User: The target is an EthD domain-containing protein from Sphingomonadaceae, and the binder is a nanobody.

Target sequence: MLKAVVLLRRKNDLTVDQFIDHYENRHVPLVREVLPTIGRYVRNYLDHTSVSAGRQEGDAPTPYFDVITELWFEDDAAYQAFVAALSDPEVSRRLQEDEERFLDRSIVQTYPVREYVA

Starting nanobody: QVQLVESGGGLVQAGGSLRLSCAASGRTSSNANMGWFRQAPGKEREFVAAILVIGDATYYADSVKGRFTISRDNAKNTVYLQMNSLKPEDTAVYYCAADHGLYLGRGSELYDYWGQGTQVTVSS

Co-folded model of the target and the binder:
């Protein structure tokens, strides 16, 4: 089982609602079409009303993120199918082009994780 | 900003080996898909190898499978290309590239950051 966590910021010309709308209604369907073997695909949209309203002033050292996305693969076969799908240049092009419509790609951070559940 | 610096190129006899290094500065190489491309004189830049940020899966062009190995050392923020059983047709400028998107591509247009290149010359 393999899991990764991705920290993403919305493109600076989008509102949070526009970002969520694009991610859920455009990007997610695309991902499910071209990368169908992702088992769990979870978007955790951060609620900034209790922490910070809007962007951090002066671009503090810690990057501001709008969503924490989880990608999970049930087994090695699911992961290898995902890897194989990405070897098609058209798949990668479609994904990257859509990312440029709603993400600030300069702020993407991706971490492999070990998940512990009580 | 990410800067990528290749090293380890040179002149080698056919059948020999070289190891290329790509040192990244700025954001870490462990947080990006990393790739190697090459361009021979009069030819298009072509994909050689890549290592995926999610799970470290590796991809190779058919012409180099079994001879080249891409690897990553996150502590040194460096990506390597071990090139064995070199052939004259491997002669090219080799470029390191980084893609900070979630998904790996084989096309050069999908990579956001590039090094300046290192020359590899394989004499017959």
């Amino acid at each position: 089982m393999l899991k990764a966590v991705v920290l993403l910021r919305r493109k600076n010309d989008l509102t949070v609602d526009q970002f969520i709308d694009h991610y859920e209604n455009r990007h997610v369907p695309l991902v499910r079409e071209v990368l169908p073997t992702i088992g769990r695909y979870v978007r955790n949209y951060l609620d900034h009303t209790s922490v910070s309203a809007g962007r951090q002033e002066g671009d503090a050292p810690t990057p501001y993120f709008d969503v924490i996305t989880e990608l999970w693969f049930e087994d090695d076969a699911a992961y290898q199918a995902f890897v194989a799908a990405l070897s098609d240049p058209e798949v990668s092009r479609r994904l990257q082009e859509d990312e440029e419509r709603f993400l600030d790609r300069s702020i993407v951070q991706t971490y492999p994780v070990r998940e512990y559940v009580a | 900003q990410v800067q990528l610096v290749e090293s380890g190129g040179g002149l080698v006899q056919a059948g020999g080996s070289l190891r290329l290094s790509c040192a990244a500065s700025g954001r870490t190489s462990s947080n990006a898909n990393m790739g190697w491309f090459r361009q021979a004189p009069g030819k298009e830049r072509e994909f050689v190898a890549a290592i995926l940020v999610i799970g470290d899966a590796t991809y190779y062009a058919d012409s180099v499978k079994g001879r080249f190995t891409i690897s990553r050392d996150n502590a040194k923020n460096t990506v390597y290309l071990q090139m064995n059983s070199l052939k004259p047709e491997d002669t090219a400028v080799y470029y390191c590239a980084a893609d900070h998107g979630l998904y790996l591509g084989r096309g050069s247009e999908l990579y956001d950051y590039w090094g300046q290149g290192t020359q590899v010359t394989v004499s017959s």

What is the site like?

Reply: It is a largely hydrophobic surface of strands, helices and loops that also carries the target's charged E99 and R105. Structures and outcomes here are all computed, with nothing measured. Numbering runs sequentially along each chain, not by an antibody scheme.

User: Binder L102, in CDR3, touches target V6. Is binding better after L102->I, or not?

Reply: Not better; it is predicted to be about unchanged, so the start remains the running best. Isoleucine keeps V6 and adds target L8 and E99, but rearranging a side chain of the same size apparently gains little.

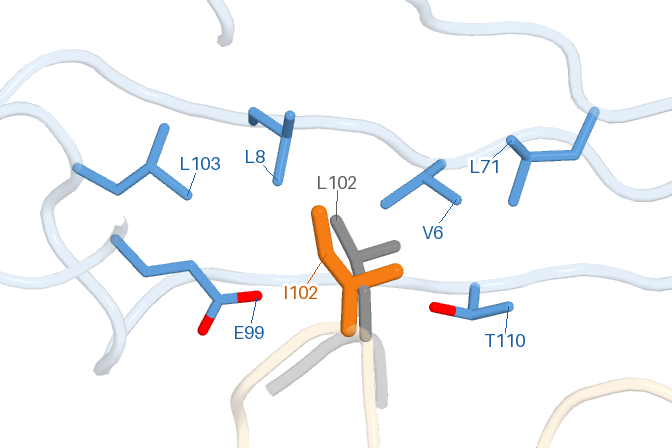
L102->I near target V6, L8 and E99, with the old side chain gray, the new one orange and target residues blue. Here and below, any dashes link polar atoms that lie close in one sampled model; some don't hold up in repeat predictions, and the text doesn't count them.

User: Binder L104 makes a backbone hydrogen bond to target S92. What would you expect from L102->I together with L104->E?

Reply: Expect weaker binding, likely, so both are dropped. E104 forms a salt bridge with target R105, but the S92 bond goes, as does binder N31's bond to target T110. Since L102->I alone is neutral, glutamate is the likelier cause.

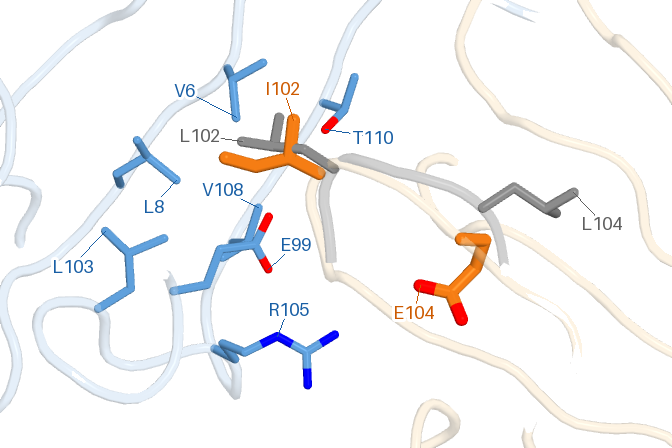
L102->I and L104->E, with target V6, L8 and R105.

User: Claim: L102->W, replacing the leucine against target V6, beats the running best. Agree or disagree?

Reply: Agree, it is predicted to bind far better and becomes the running best. Tryptophan reaches target V6, V31, L35, I38, L71 and F82, and its backbone bonds to T110. The broad ring probably fills a hydrophobic pocket that leucine and isoleucine leave partly empty.

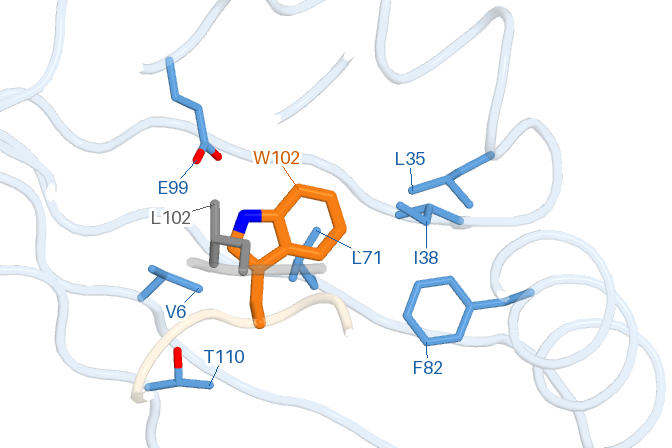
L102->W, with target V6, L35, I38, L71 and F82.

User: In CDR2, V53 rests on target T110 and P112, while I54 touches target A4 and bonds through its backbone to Y79. Is binding better after V53->Y and I54->F?

Reply: No, it is predicted to be far worse, and the nanobody cannot be placed reliably. The aromatic rings may be too bulky against the target's strands, though neither can be singled out.

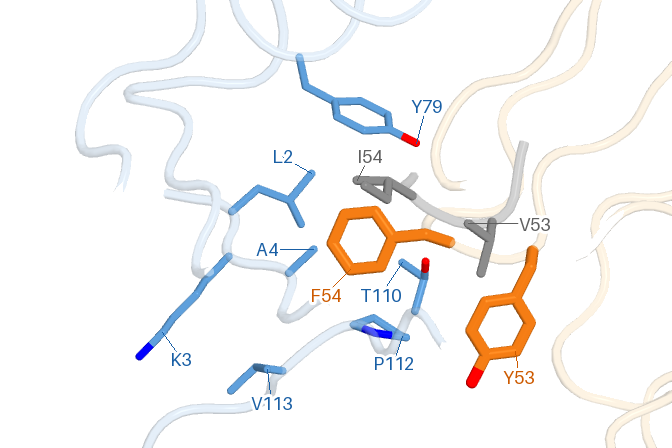
V53->Y and I54->F, with target A4, Y79, T110 and P112.

User: What would you expect from V53->M, at that same T110 and P112 contact, plus G105->H, where the binder's glycine grazes target S92?

Reply: Expect much weaker binding. This design also has no dependable bound arrangement. Methionine might crowd the target, or CDR3 might need glycine's flexibility.

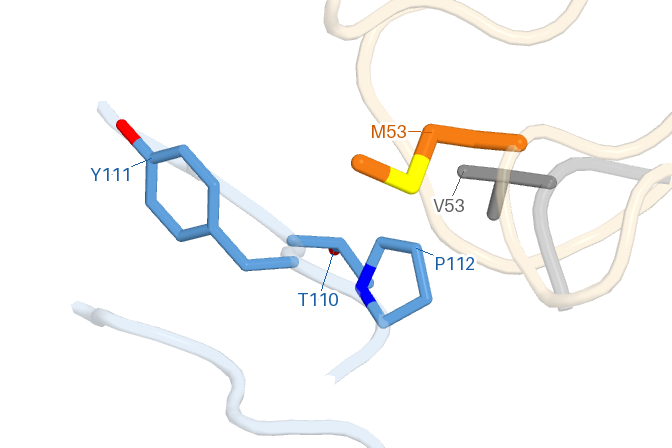
V53->M, with target T110, Y111 and P112.

User: Binder L52 touches target L86. Binder Y103 lies against target L86, S92, L95 and E99, hydrogen bonding to Q96 and E99. Claim: L52->I with Y103->L beats the running best.

Reply: Disagree; modelled binding is far worse. The new leucine finds hydrophobic neighbours in target L35, F82, L86 and L95 but lacks tyrosine's hydrogen bonds, while I52 only skims the surface. Either loss could matter.

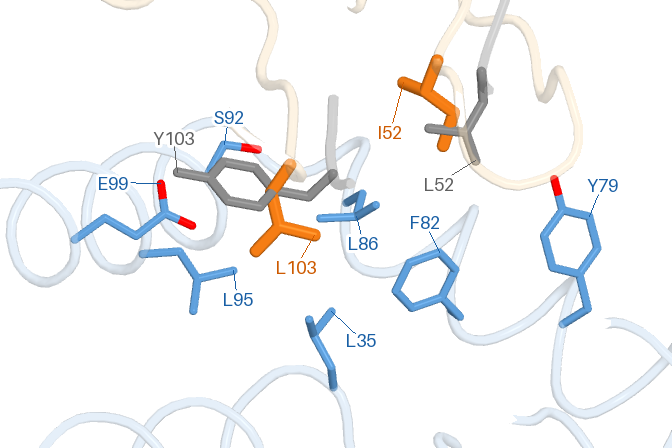
L52->I and Y103->L, with target L35, F82, L86, L95 and E99.

User: Binder D56 hardly reaches target Y79. Is binding better after D56->S, or not?

Reply: Not. The prediction is far worse. Serine is just as peripheral, so its own contacts do not explain this. Binder G55 loses its bond to target Y79, and binder H100 its bonding to target T110, suggesting an indirect effect on loop shape or seating.

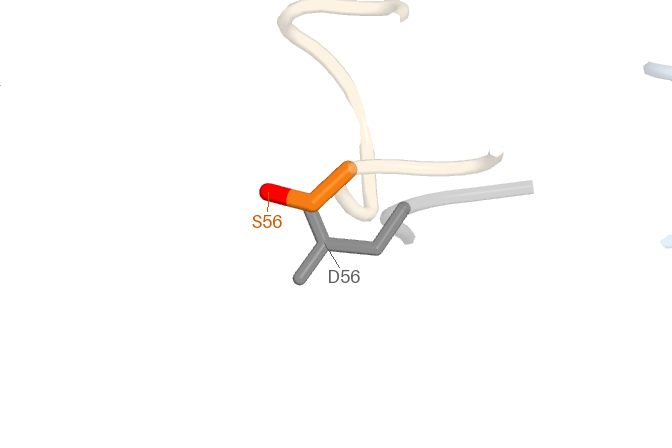
D56->S, with no target residue near enough to draw.

User: Binder L104 has that backbone bond to target S92, and binder L110 leans on target Q96. What would you expect from L104->S with L110->V?

Reply: Expect roughly unchanged binding, so neither is kept. Serine preserves the S92 bond, and valine trades Q96 for a backbone bond to target R105. Neither leucine side chain seems essential.

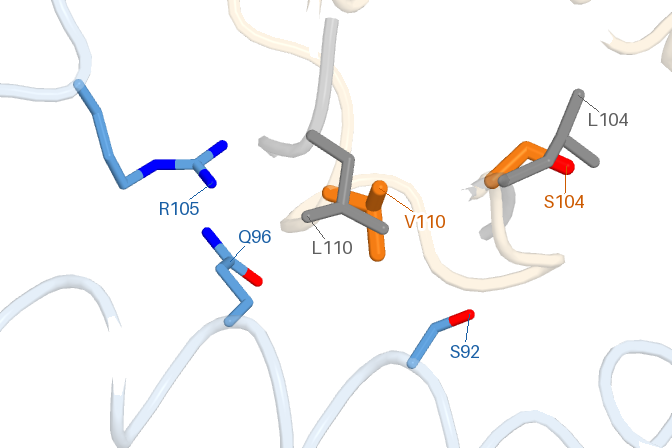
L104->S and L110->V, with target S92, Q96 and R105.

User: Claim: D56->E, changing the aspartate that brushes target Y79, improves on the running best.

Reply: Disagree; predicted binding is about equal, and aspartate stays. Glutamate also scarcely meets Y79. Since it is tolerated and serine is not, negative charge may matter here.

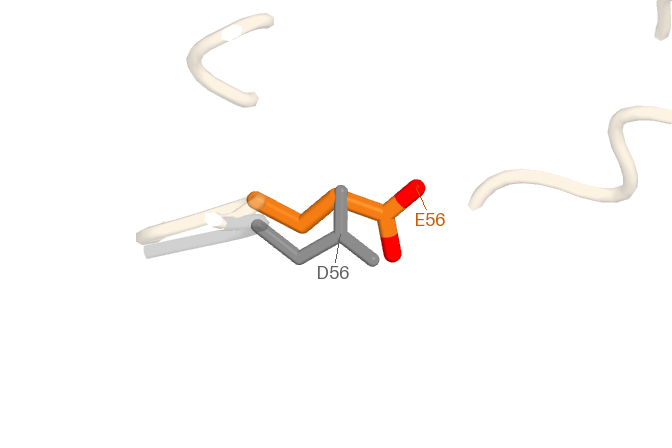
D56->E, with no target residue within drawing range.

User: Is binding better after D56->G, at the edge of target Y79, combined with W102->L, in the pocket around target V6 and F82?

Reply: No, it is computed to be far worse. Leucine retains only V6 from that pocket. Emptying it probably costs much, although losing the acidic residue may contribute too.

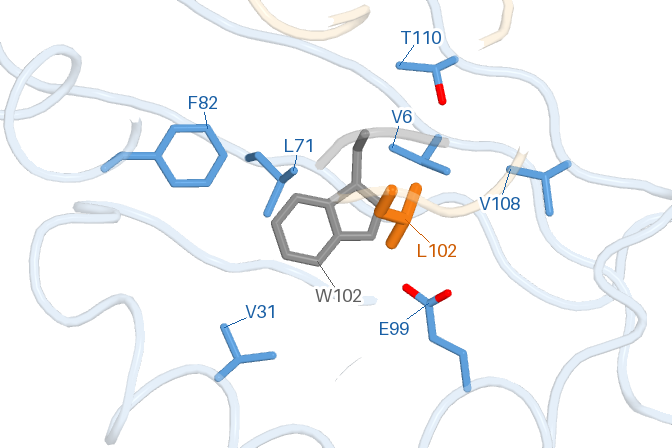
W102->L, with target V6, V31, L71 and F82.

User: Binder G101 and L104 make backbone bonds to target T110 and S92, respectively. What would you expect from G101->R with L104->A?

Reply: Expect stronger binding, probably; both join W102 in the running best. R101 forms a salt bridge with target E99, despite sitting near the positive target R105, which now pairs with binder D112. A104 makes little contact. Charge pairing plausibly helps, but neither mutation is tested alone.

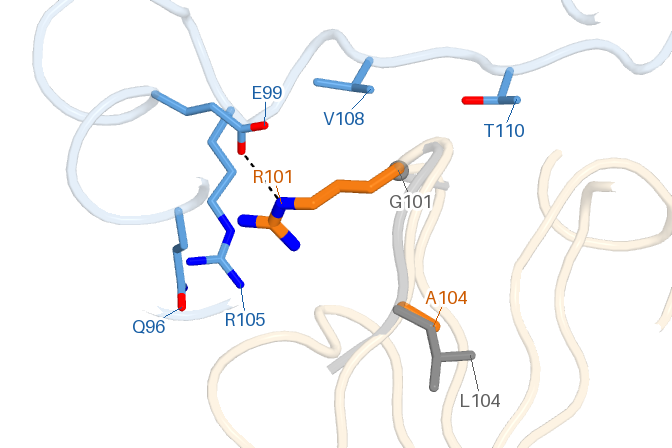
G101->R and L104->A, with target E99, R105 and T110.

User: Binder A57 nestles against target Y79 and V83, and binder Y103 still bonds to target Q96 and E99. Claim: A57->S with Y103->Q makes a better design.

Reply: Disagree; it is predicted to bind far worse, with no trustworthy placement. Glutamine gives up the aromatic ring, and serine brings a hydroxyl to a hydrophobic contact, so either could be responsible.

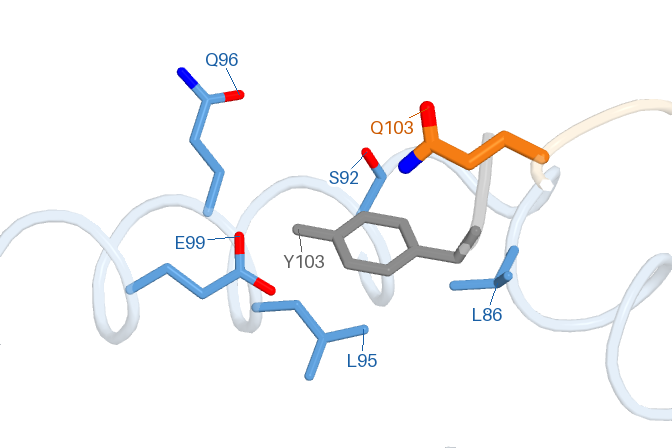
Y103->Q, with target L86, S92, L95, Q96 and E99.

User: Binder Y59 touches target V83 and L86 and bonds to V83's backbone. Binder H100 has a backbone bond to target T110. Is binding better after Y59->M and H100->R?

Reply: Better, yes, in the prediction, and both are carried forward. R100 lies along target Q109 and restores a backbone-to-backbone bond with T110, while M59 only brushes target L86. Firmer pairing with the strand may outweigh the lost tyrosine contacts, though the mutations' effects cannot be separated.

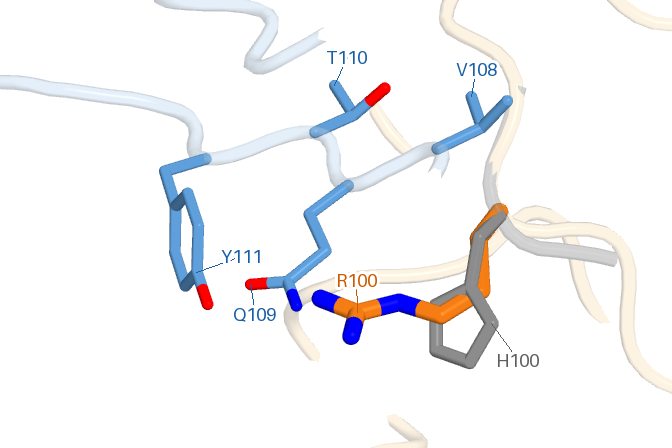
H100->R, with target V108, Q109, T110 and Y111.

User: What would you expect from S30->P, where CDR1 grazes target P112, plus A57->L, where alanine meets target Y79 and V83?

Reply: Expect much weaker binding, with no credible complex to inspect. Leucine may overfill a tight space, or proline may distort CDR1.

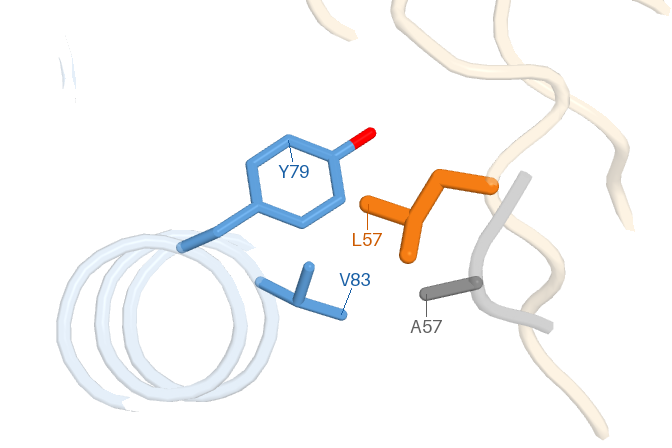
A57->L, with target Y79 and V83.

User: Binder E109 bonds through its backbone to target Q96 and R105. Claim: E109->S beats the running best.

Reply: Disagree; modelled binding is about equal, so glutamate stays. Serine keeps those bonds and adds a side-chain bond to Q96. This position seems to work mainly through its backbone.

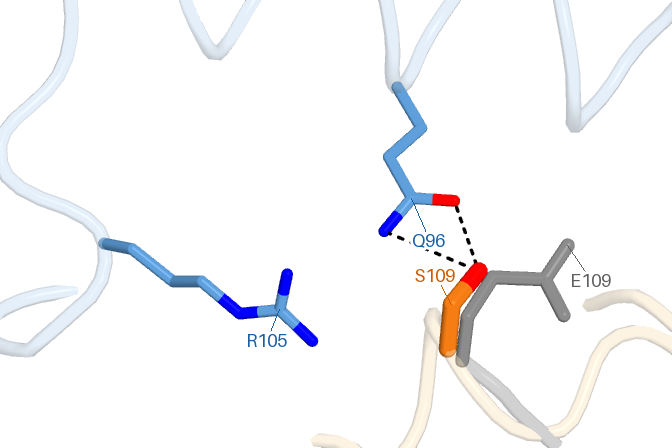
E109->S, with target Q96 and R105.

User: Which design is best overall?

Reply: The one carrying Y59->M, H100->R, G101->R, L102->W and L104->A. It is predicted to bind far better than the start, with a confidently modelled interface.

Its sequence: QVQLVESGGGLVQAGGSLRLSCAASGRTSSNANMGWFRQAPGKEREFVAAILVIGDATMYADSVKGRFTISRDNAKNTVYLQMNSLKPEDTAVYYCAADRRWYAGRGSELYDYWGQGTQVTVSS

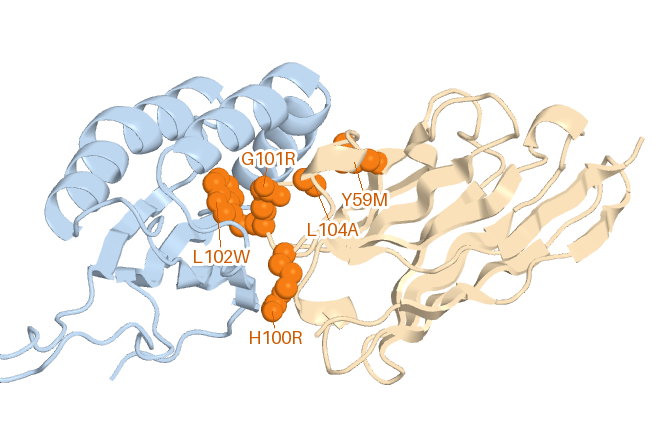
The whole final complex, with the target pale blue, the binder pale orange and side chains that differ from the start as orange spheres.

User: What does this target want from a binder?

Reply: Above all, the predictions favor tryptophan at binder position 102, filling the hydrophobic pocket around target V6, L71 and F82. Beside it, they favor tyrosine at 103, bonding to target Q96 and E99, and designs with arginine at 101 facing target E99 and arginine at 100 along target Q109 and T110. In CDR2 they favor keeping hydrophobic V53 and I54, a small A57 and an acidic residue at 56. Binder positions 104, 109 and 110 tolerate smaller side chains.

They disfavor shrinking W102, removing the charge at 56 and, probably, glutamate at 104. Replacing Y103 or adding bulk at 53, 54 or 57 also looks risky, although that evidence, like the case for the arginines, comes only from paired mutations.